User: The target is an ImmA/IrrE family metallo-endopeptidase from Alphaproteobacteria. Its sequence is: MRKRPNRPINKNMFAGIEITEVDVTNLDSPERIISYAQKNGYCNGACTDIERLISDNPELELDFADLGQNDARIIKVAEKRYRITVNSKHPKSRQRFSMAHEYIHYQMHRDKLAQMPDGEQILHRNEERNPIEYEANAGAADILMPKEVFMQVLKETNGKIGKMAEAFQVSTLALRYRAKNLDIPGHGL

The starting design is an 84-residue minibinder: QSINPEKLSDEELQALMRYQIYFFQDDIEHAKNKKLKKTFLKEGMENIIDGYAKHGSRFTKEFRKYMLKVLAELKKALSELNSQ

Modelled complex:
């Protein structure tokens, strides 16, 4: 099997490949996560494959369980080993936002996991002013609906919520949150 | 960061306005009590009126008709709540 792509590449392109070896356990900002996902085949159109981002990470486990009122949780199960659990009773689109939310906690808040509740309610309608949770929600929206892609999909769908939700594979609640978090005029609160 | 309407194309602005109308309607539909529903109705009407007045010439004829239809529906709903 070839060690190189099947097309000719100059030396600088191969040197760039060696320079860009990425430690997926240290993508400590939404911008870094988005860049990695886009460059490494985790984006299909507007849809970021968050489940595969998690499953391909050597430190992360993903499982599904009935969590009652909670959307998800993340726990440290051992050194360099974390488990994300997502509520099995929720629709796939809601589960995807929950995955992204916990993934942000993994990348940006590992040192704070012991201070977090055992389960979380994500994008709760009467949201709390918790900086860690705000950052996780904002980061999840960023990686599932990057601003430039969001504006492109908005234009392509003529702002029709059902089409937007289908394109991003997210709930209408997540779209409402994205509007607020991008400071789009006329959204709620 | 705020989105500046003056930097948007007519298509983008219209898409944005449709997006906003959905959330006004969603807020009204899910209002937990009569007082809150009246507030959301008034806010939705004001936003449609303002958007139409400021940007209506940038919208298609079909979308302007849609905006006026929604506005009429909100006015009717508010009048019905006020009569209870």

Where does it sit?

Model: The site includes helical target residues such as Phe150, Leu154, Ile161 and Arg176, flanked by target loops at Asn158 to Lys160 and Asp183 to Gly188. The binder meets it mainly through its first helix. All structures and binding effects here come from computation, not measurement.

User: The first trial is Y22L. What happens?

Model: It is predicted to impair binding severely. The binder's Tyr22, in the first helix, rests against target Ile161 and Thr172. The leucine variant cannot be placed reliably, so the cause is uncertain, though the ring may supply support that this particular sequence needs. The start remains the running best.

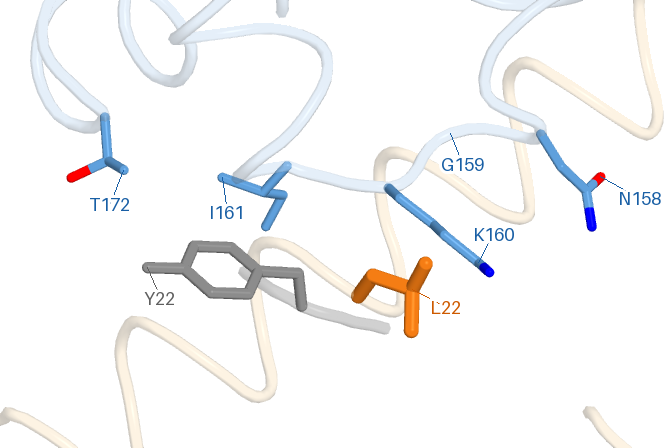
Y22L near target Lys160, Ile161 and Thr172, with the old side chain gray, the new one orange and target residues blue. The close-ups each come from a single predicted structure, whose polar contacts are dashed; the description keeps to bonds found in a majority of the models.

User: What about A15S+R18S?

Model: The pair is computed to be highly unfavorable and is dropped. In the first helix, binder Ala15 touches target Leu154 and Asn158, while binder Arg18 hydrogen-bonds to that asparagine's backbone. No dependable pose emerges with the serines, and neither edit can be blamed alone.

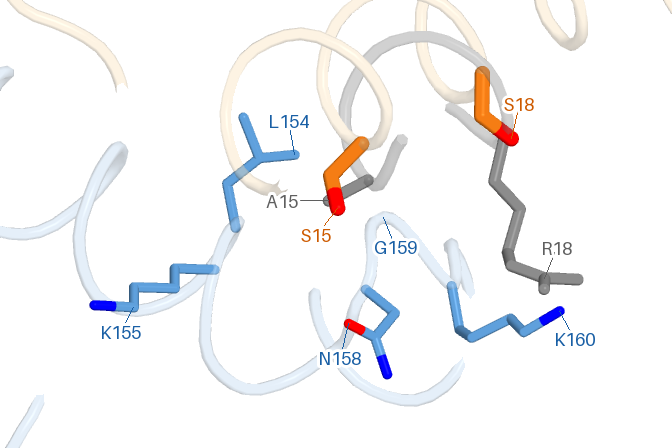
A15S+R18S beside target Leu154, Asn158, Gly159 and Lys160.

User: And F23Q?

Model: It is predicted to weaken binding, so phenylalanine stays. The binder's Phe23, further along the helix, lies against target Ile161, Leu175 and Arg176. Glutamine's placement is uncertain, but a polar amide plausibly suits this largely greasy patch less well.

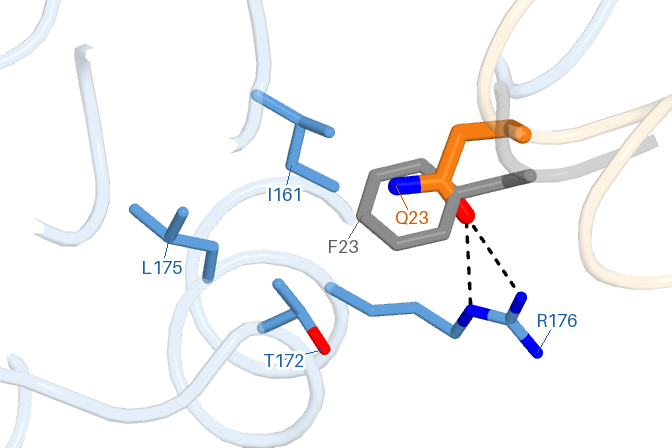
F23Q with target Ile161, Thr172, Leu175 and Arg176.

User: How does R18H fare?

Model: It is predicted to be neutral and is not kept. Histidine preserves the hydrogen bond to the target's Asn158 backbone and the contact with its Lys160, while losing its Gly159. Arginine's length and charge therefore seem dispensable.

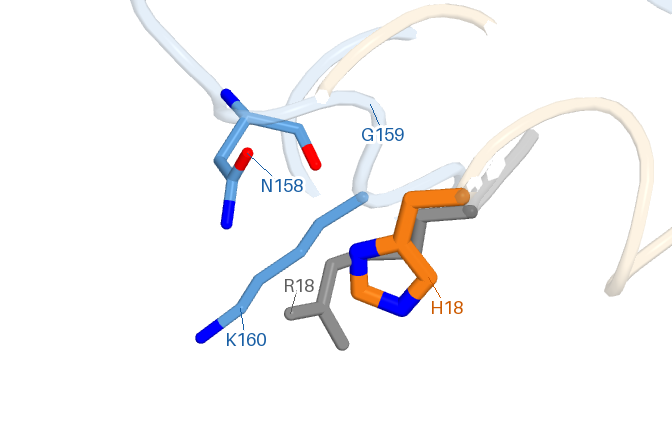
R18H beside target Asn158, Gly159 and Lys160.

User: What does Y19F do?

Model: This edit is predicted to strengthen binding greatly, giving a new running best. The binder's Tyr19 reaches from the first helix into a pocket lined by target Phe150, Leu154, Ile161, Met164 and Ala179, and hydrogen-bonds to the target's Leu175 backbone. Phenylalanine loses that bond but keeps this lining and adds target Gly159 and Ile184. Burying the hydroxyl probably costs more than its bond repays.

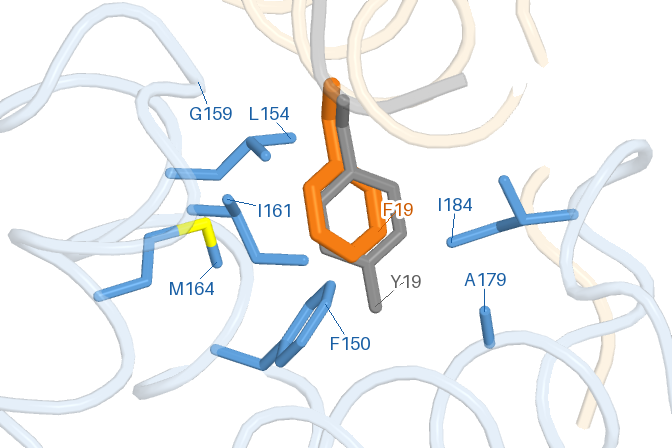
Y19F among target Phe150, Leu154, Ile161, Met164, Ala179 and Ile184.

User: With Phe19 in the binder, what about Y22E?

Model: It is computed to be highly favorable and is carried forward. Tyrosine now lies along target Gly159, Lys160 and Ile161. Glutamate keeps the latter two and hydrogen-bonds to the isoleucine's backbone. The binder also shifts, bringing its Leu16 and Met17 against target Leu189, so the gain may reflect the new seating as much as the new bond.

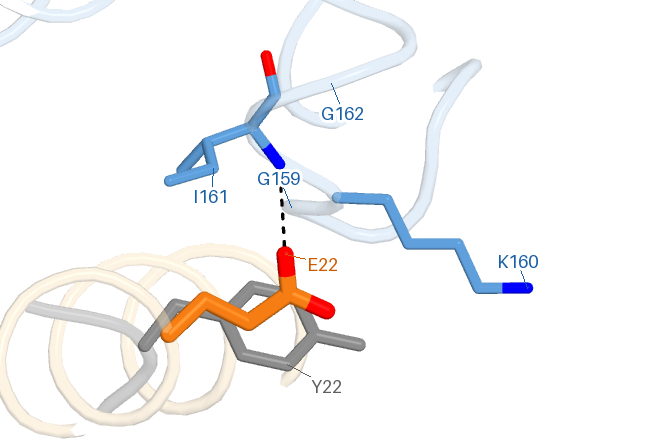
Y22E beside target Gly159, Lys160, Ile161 and Gly162.

User: How does L16Q compare?

Model: It is predicted to be strongly deleterious and is discarded. The binder's Leu16, in the first helix, meets target Leu154, Ile184 and Leu189. Glutamine still reaches the first two, but likely pays for taking its amide out of water and setting it against hydrocarbon.

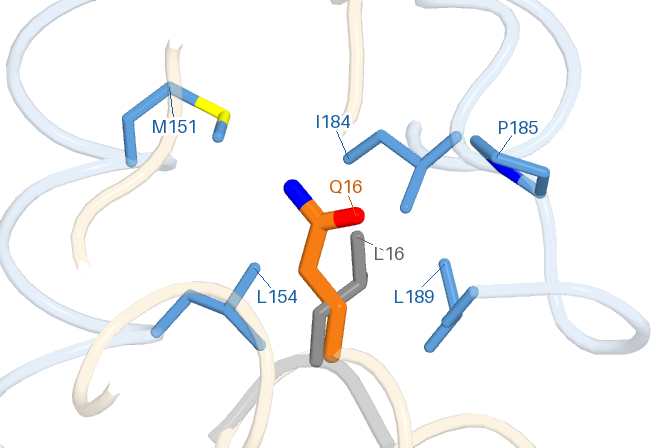
L16Q among target Met151, Leu154, Ile184 and Leu189.

User: What comes of R18N+N47F?

Model: Predicted binding is about the same, so the running best stands. Binder Asn18 retains the bond to the target's Asn158 backbone but loses arginine's packing. In the second helix, binder Asn47 touches target His187 and bonds to the target's Gly188 backbone, whereas phenylalanine leans on target Gly186 and Leu189. The two effects could be small or could cancel.

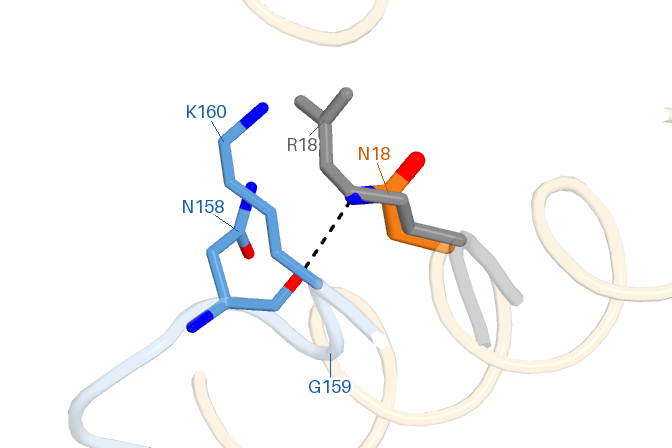
R18N with target Asn158, Gly159 and Lys160.

User: And F23L+D27S?

Model: Together they are predicted to improve binding, and both enter the running best. Binder Leu23 keeps target Ile161 and trades the target's Leu175 and Arg176 for its Gly186. One turn along, binder Asp27 gives up a salt bridge with target Arg176, and serine bonds to the target's Gly186 backbone instead. The pose shifts, perhaps because smaller side chains let the helix settle toward that loop, but neither edit is isolated.

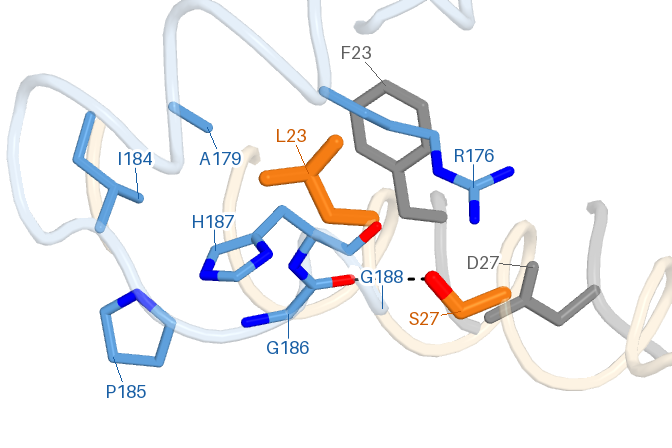
F23L+D27S near target Arg176, Ile184, Pro185 and Gly186.

User: What is the effect of E22L?

Model: It is predicted to be neutral, and glutamate stays. Leucine cannot make the side-chain bond to the target's Ile161 backbone, yet still covers that residue and target Lys160. Since leucine fares so poorly here in the starting design, this position's preference appears to depend on its surroundings.

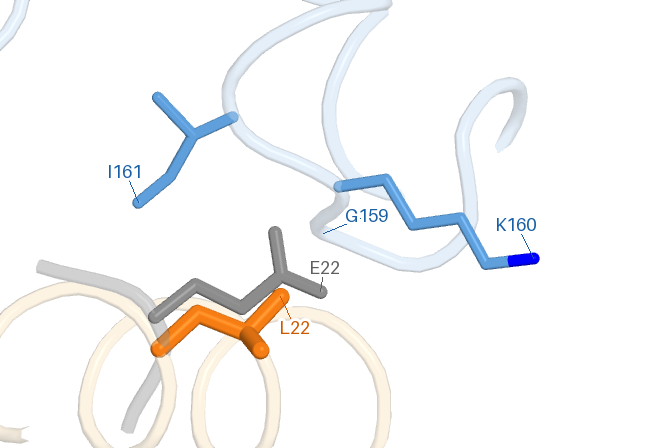
E22L beside target Gly159, Lys160 and Ile161.

User: How about S2H?

Model: Computed binding hardly changes, and the edit is not adopted. In the binder's opening loop, either residue touches target Asp183 and bonds through its backbone to target Lys147. Histidine adds a hydrogen bond to the aspartate, which may merely replace one to water.

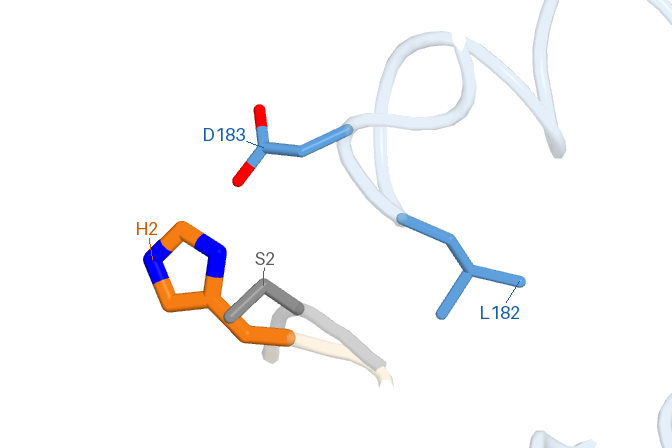
S2H near target Leu182 and Asp183.

User: What does Q1R+L16G give?

Model: This pair is predicted to impair binding and is set aside. At the binder's tip, Arg1 keeps glutamine's backbone bond to target Lys147 but loses target Leu182. Binder Gly16 only grazes target Leu154 and Pro185, where leucine nestles against target Leu154 and Ile184, and the pose moves. Lost hydrophobic packing would agree with L16Q, although Q1R may contribute.

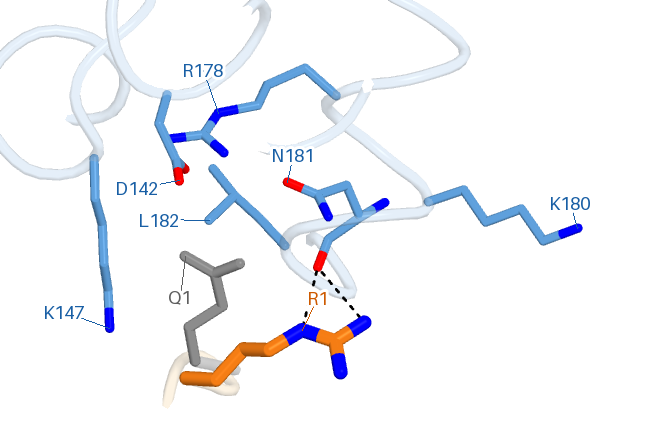
Q1R with target Asp142, Lys147, Arg178 and Leu182.

User: And E22L+K54N?

Model: The combination is predicted to be neutral, and neither edit is kept. Binder Leu22 again touches target Lys160 and Ile161 without glutamate's hydrogen bond. Position 54, in the binder's second helix, has no persistent target contact with either side chain, consistent with an outcome like E22L alone.

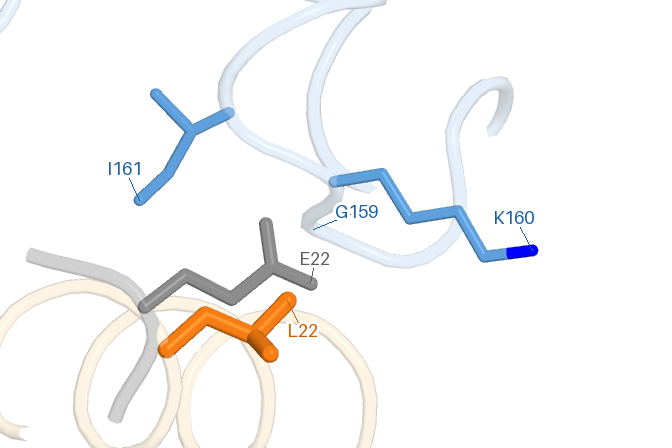
E22L with target Gly159, Lys160 and Ile161.

User: What happens with Q20M?

Model: It is computed to make little difference, so glutamine remains. The binder's Gln20, in the first helix, lies against target Ile184 and Pro185, while methionine touches only the proline. A greasier side chain apparently finds nothing extra to fill.

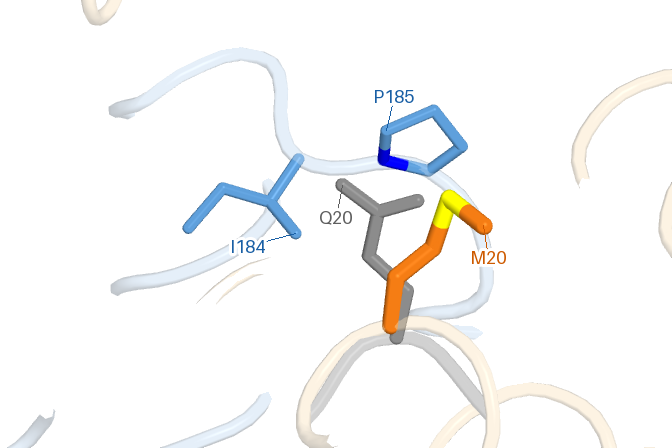
Q20M beside target Ile184 and Pro185.

User: How does R18N do alone?

Model: It is predicted to be neutral, leaving the running best unchanged. Asparagine holds the bond to the target's Asn158 backbone but sheds arginine's packing along that loop. Meanwhile binder Glu22 loses its hold on target Ile161 and binder Leu23 gains target Arg176, changes that may offset each other.

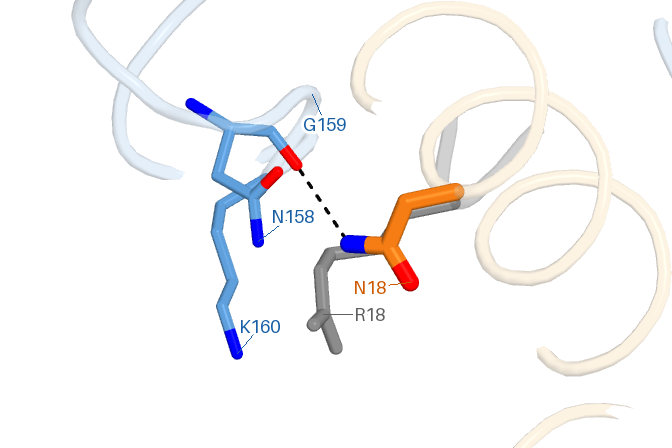
R18N beside target Asn158, Gly159 and Lys160.

User: What about A15E+F19K?

Model: These edits are predicted to weaken binding sharply and are rejected. Binder Ala15 sits against target Leu154 and Asn158, and binder Phe19 fills the hydrophobic pocket. The variant has no trustworthy pose. Burying charge at either spot is probably costly, but their shares cannot be separated.

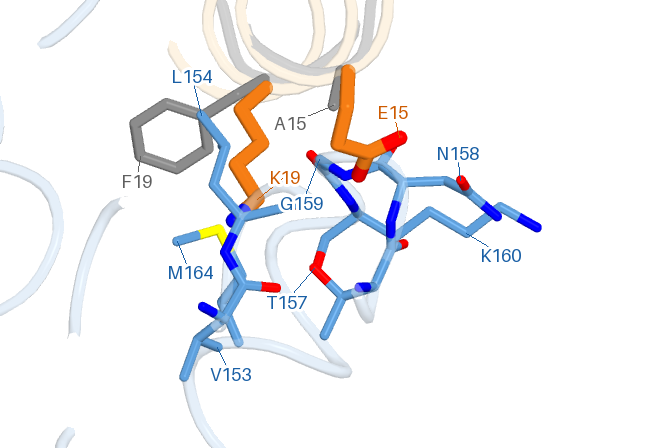
A15E+F19K laid onto the earlier design's pose, near target Leu154, Asn158 and Met164.

User: And E11R+F19Q?

Model: The pair is computed to be very unfavorable and is not retained. Binder Glu11, early in the first helix, touches target Lys155, where arginine would bring like charges together. Glutamine would replace the pocket's aromatic ring with a smaller polar group. Either could matter, and the variant's placement is too uncertain to tell.

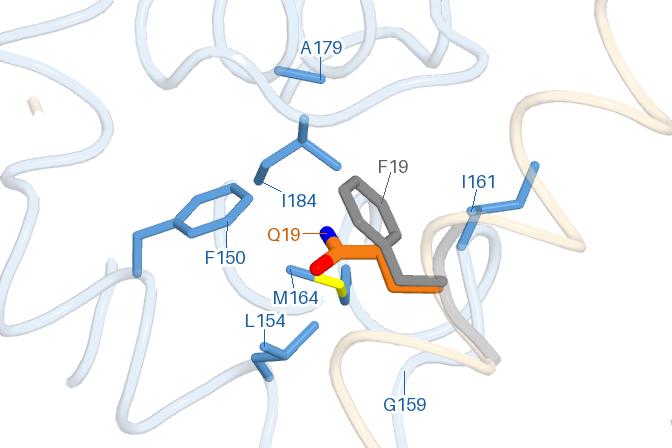
F19Q laid onto the earlier design's pose, among target Phe150, Leu154, Ile161, Met164 and Ile184.

User: What does R18N+E22L do?

Model: It is predicted to be beneficial and becomes the running best. Binder Asn18 keeps the bond to the target's Asn158 backbone without arginine's packing, while binder Leu22 covers target Lys160 and Ile161 without glutamate's bond. Each edit alone is predicted to be neutral on the same design, so the gain needs both. Sitting one helical turn apart, they may fit this loop better as a pair, though the contacts do not explain why.

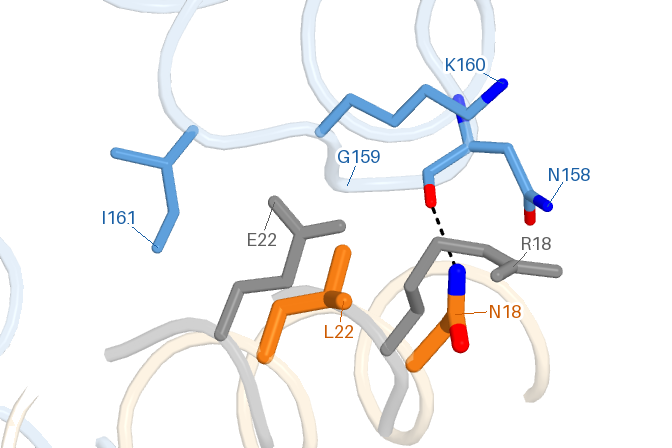
R18N+E22L beside target Asn158, Gly159, Lys160 and Ile161.

User: Which design is best overall?

Model: That one, which is predicted to bind far better than the start and has a confidently modelled interface. It differs from the start by R18N+Y19F+Y22L+F23L+D27S. Its sequence is: QSINPEKLSDEELQALMNFQILLFQDSIEHAKNKKLKKTFLKEGMENIIDGYAKHGSRFTKEFRKYMLKVLAELKKALSELNSQ

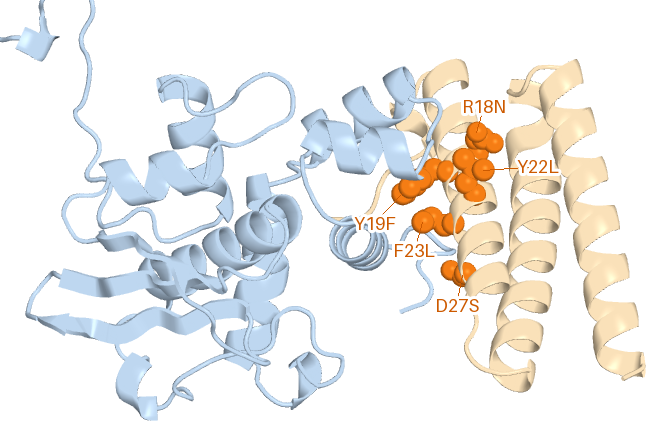
The whole final complex, with the target pale blue, the binder pale orange and side chains that differ from the start as orange spheres.

User: What does this target want from a binder?

Model: The predictions favor a helix with a hydrophobic center. Binder Phe19 fills the pocket around target Phe150, Leu154 and Met164, binder Leu16 covers target Leu154 and Ile184, and a nonpolar residue at binder position 23 meets target Ile161. Small Ala15 stays in the binder, though it is never varied alone.

At the edges, they favor short polar side chains that reach the target's backbone: binder Asn18 to target Asn158, and binder Ser27 to target Gly186. These come paired with the binder's Leu22 and Leu23 respectively, and the choice at position 22 depends on context. The binder's acidic Glu11 and Asp26 form modelled salt bridges with target Lys155 and Arg176.

The predictions argue against glutamine at binder positions 16 and 23 and a hydroxyl on the ring at 19. Less directly, from paired edits, they also disfavor removing the side chain at 16 or putting a charged or polar residue into the pocket.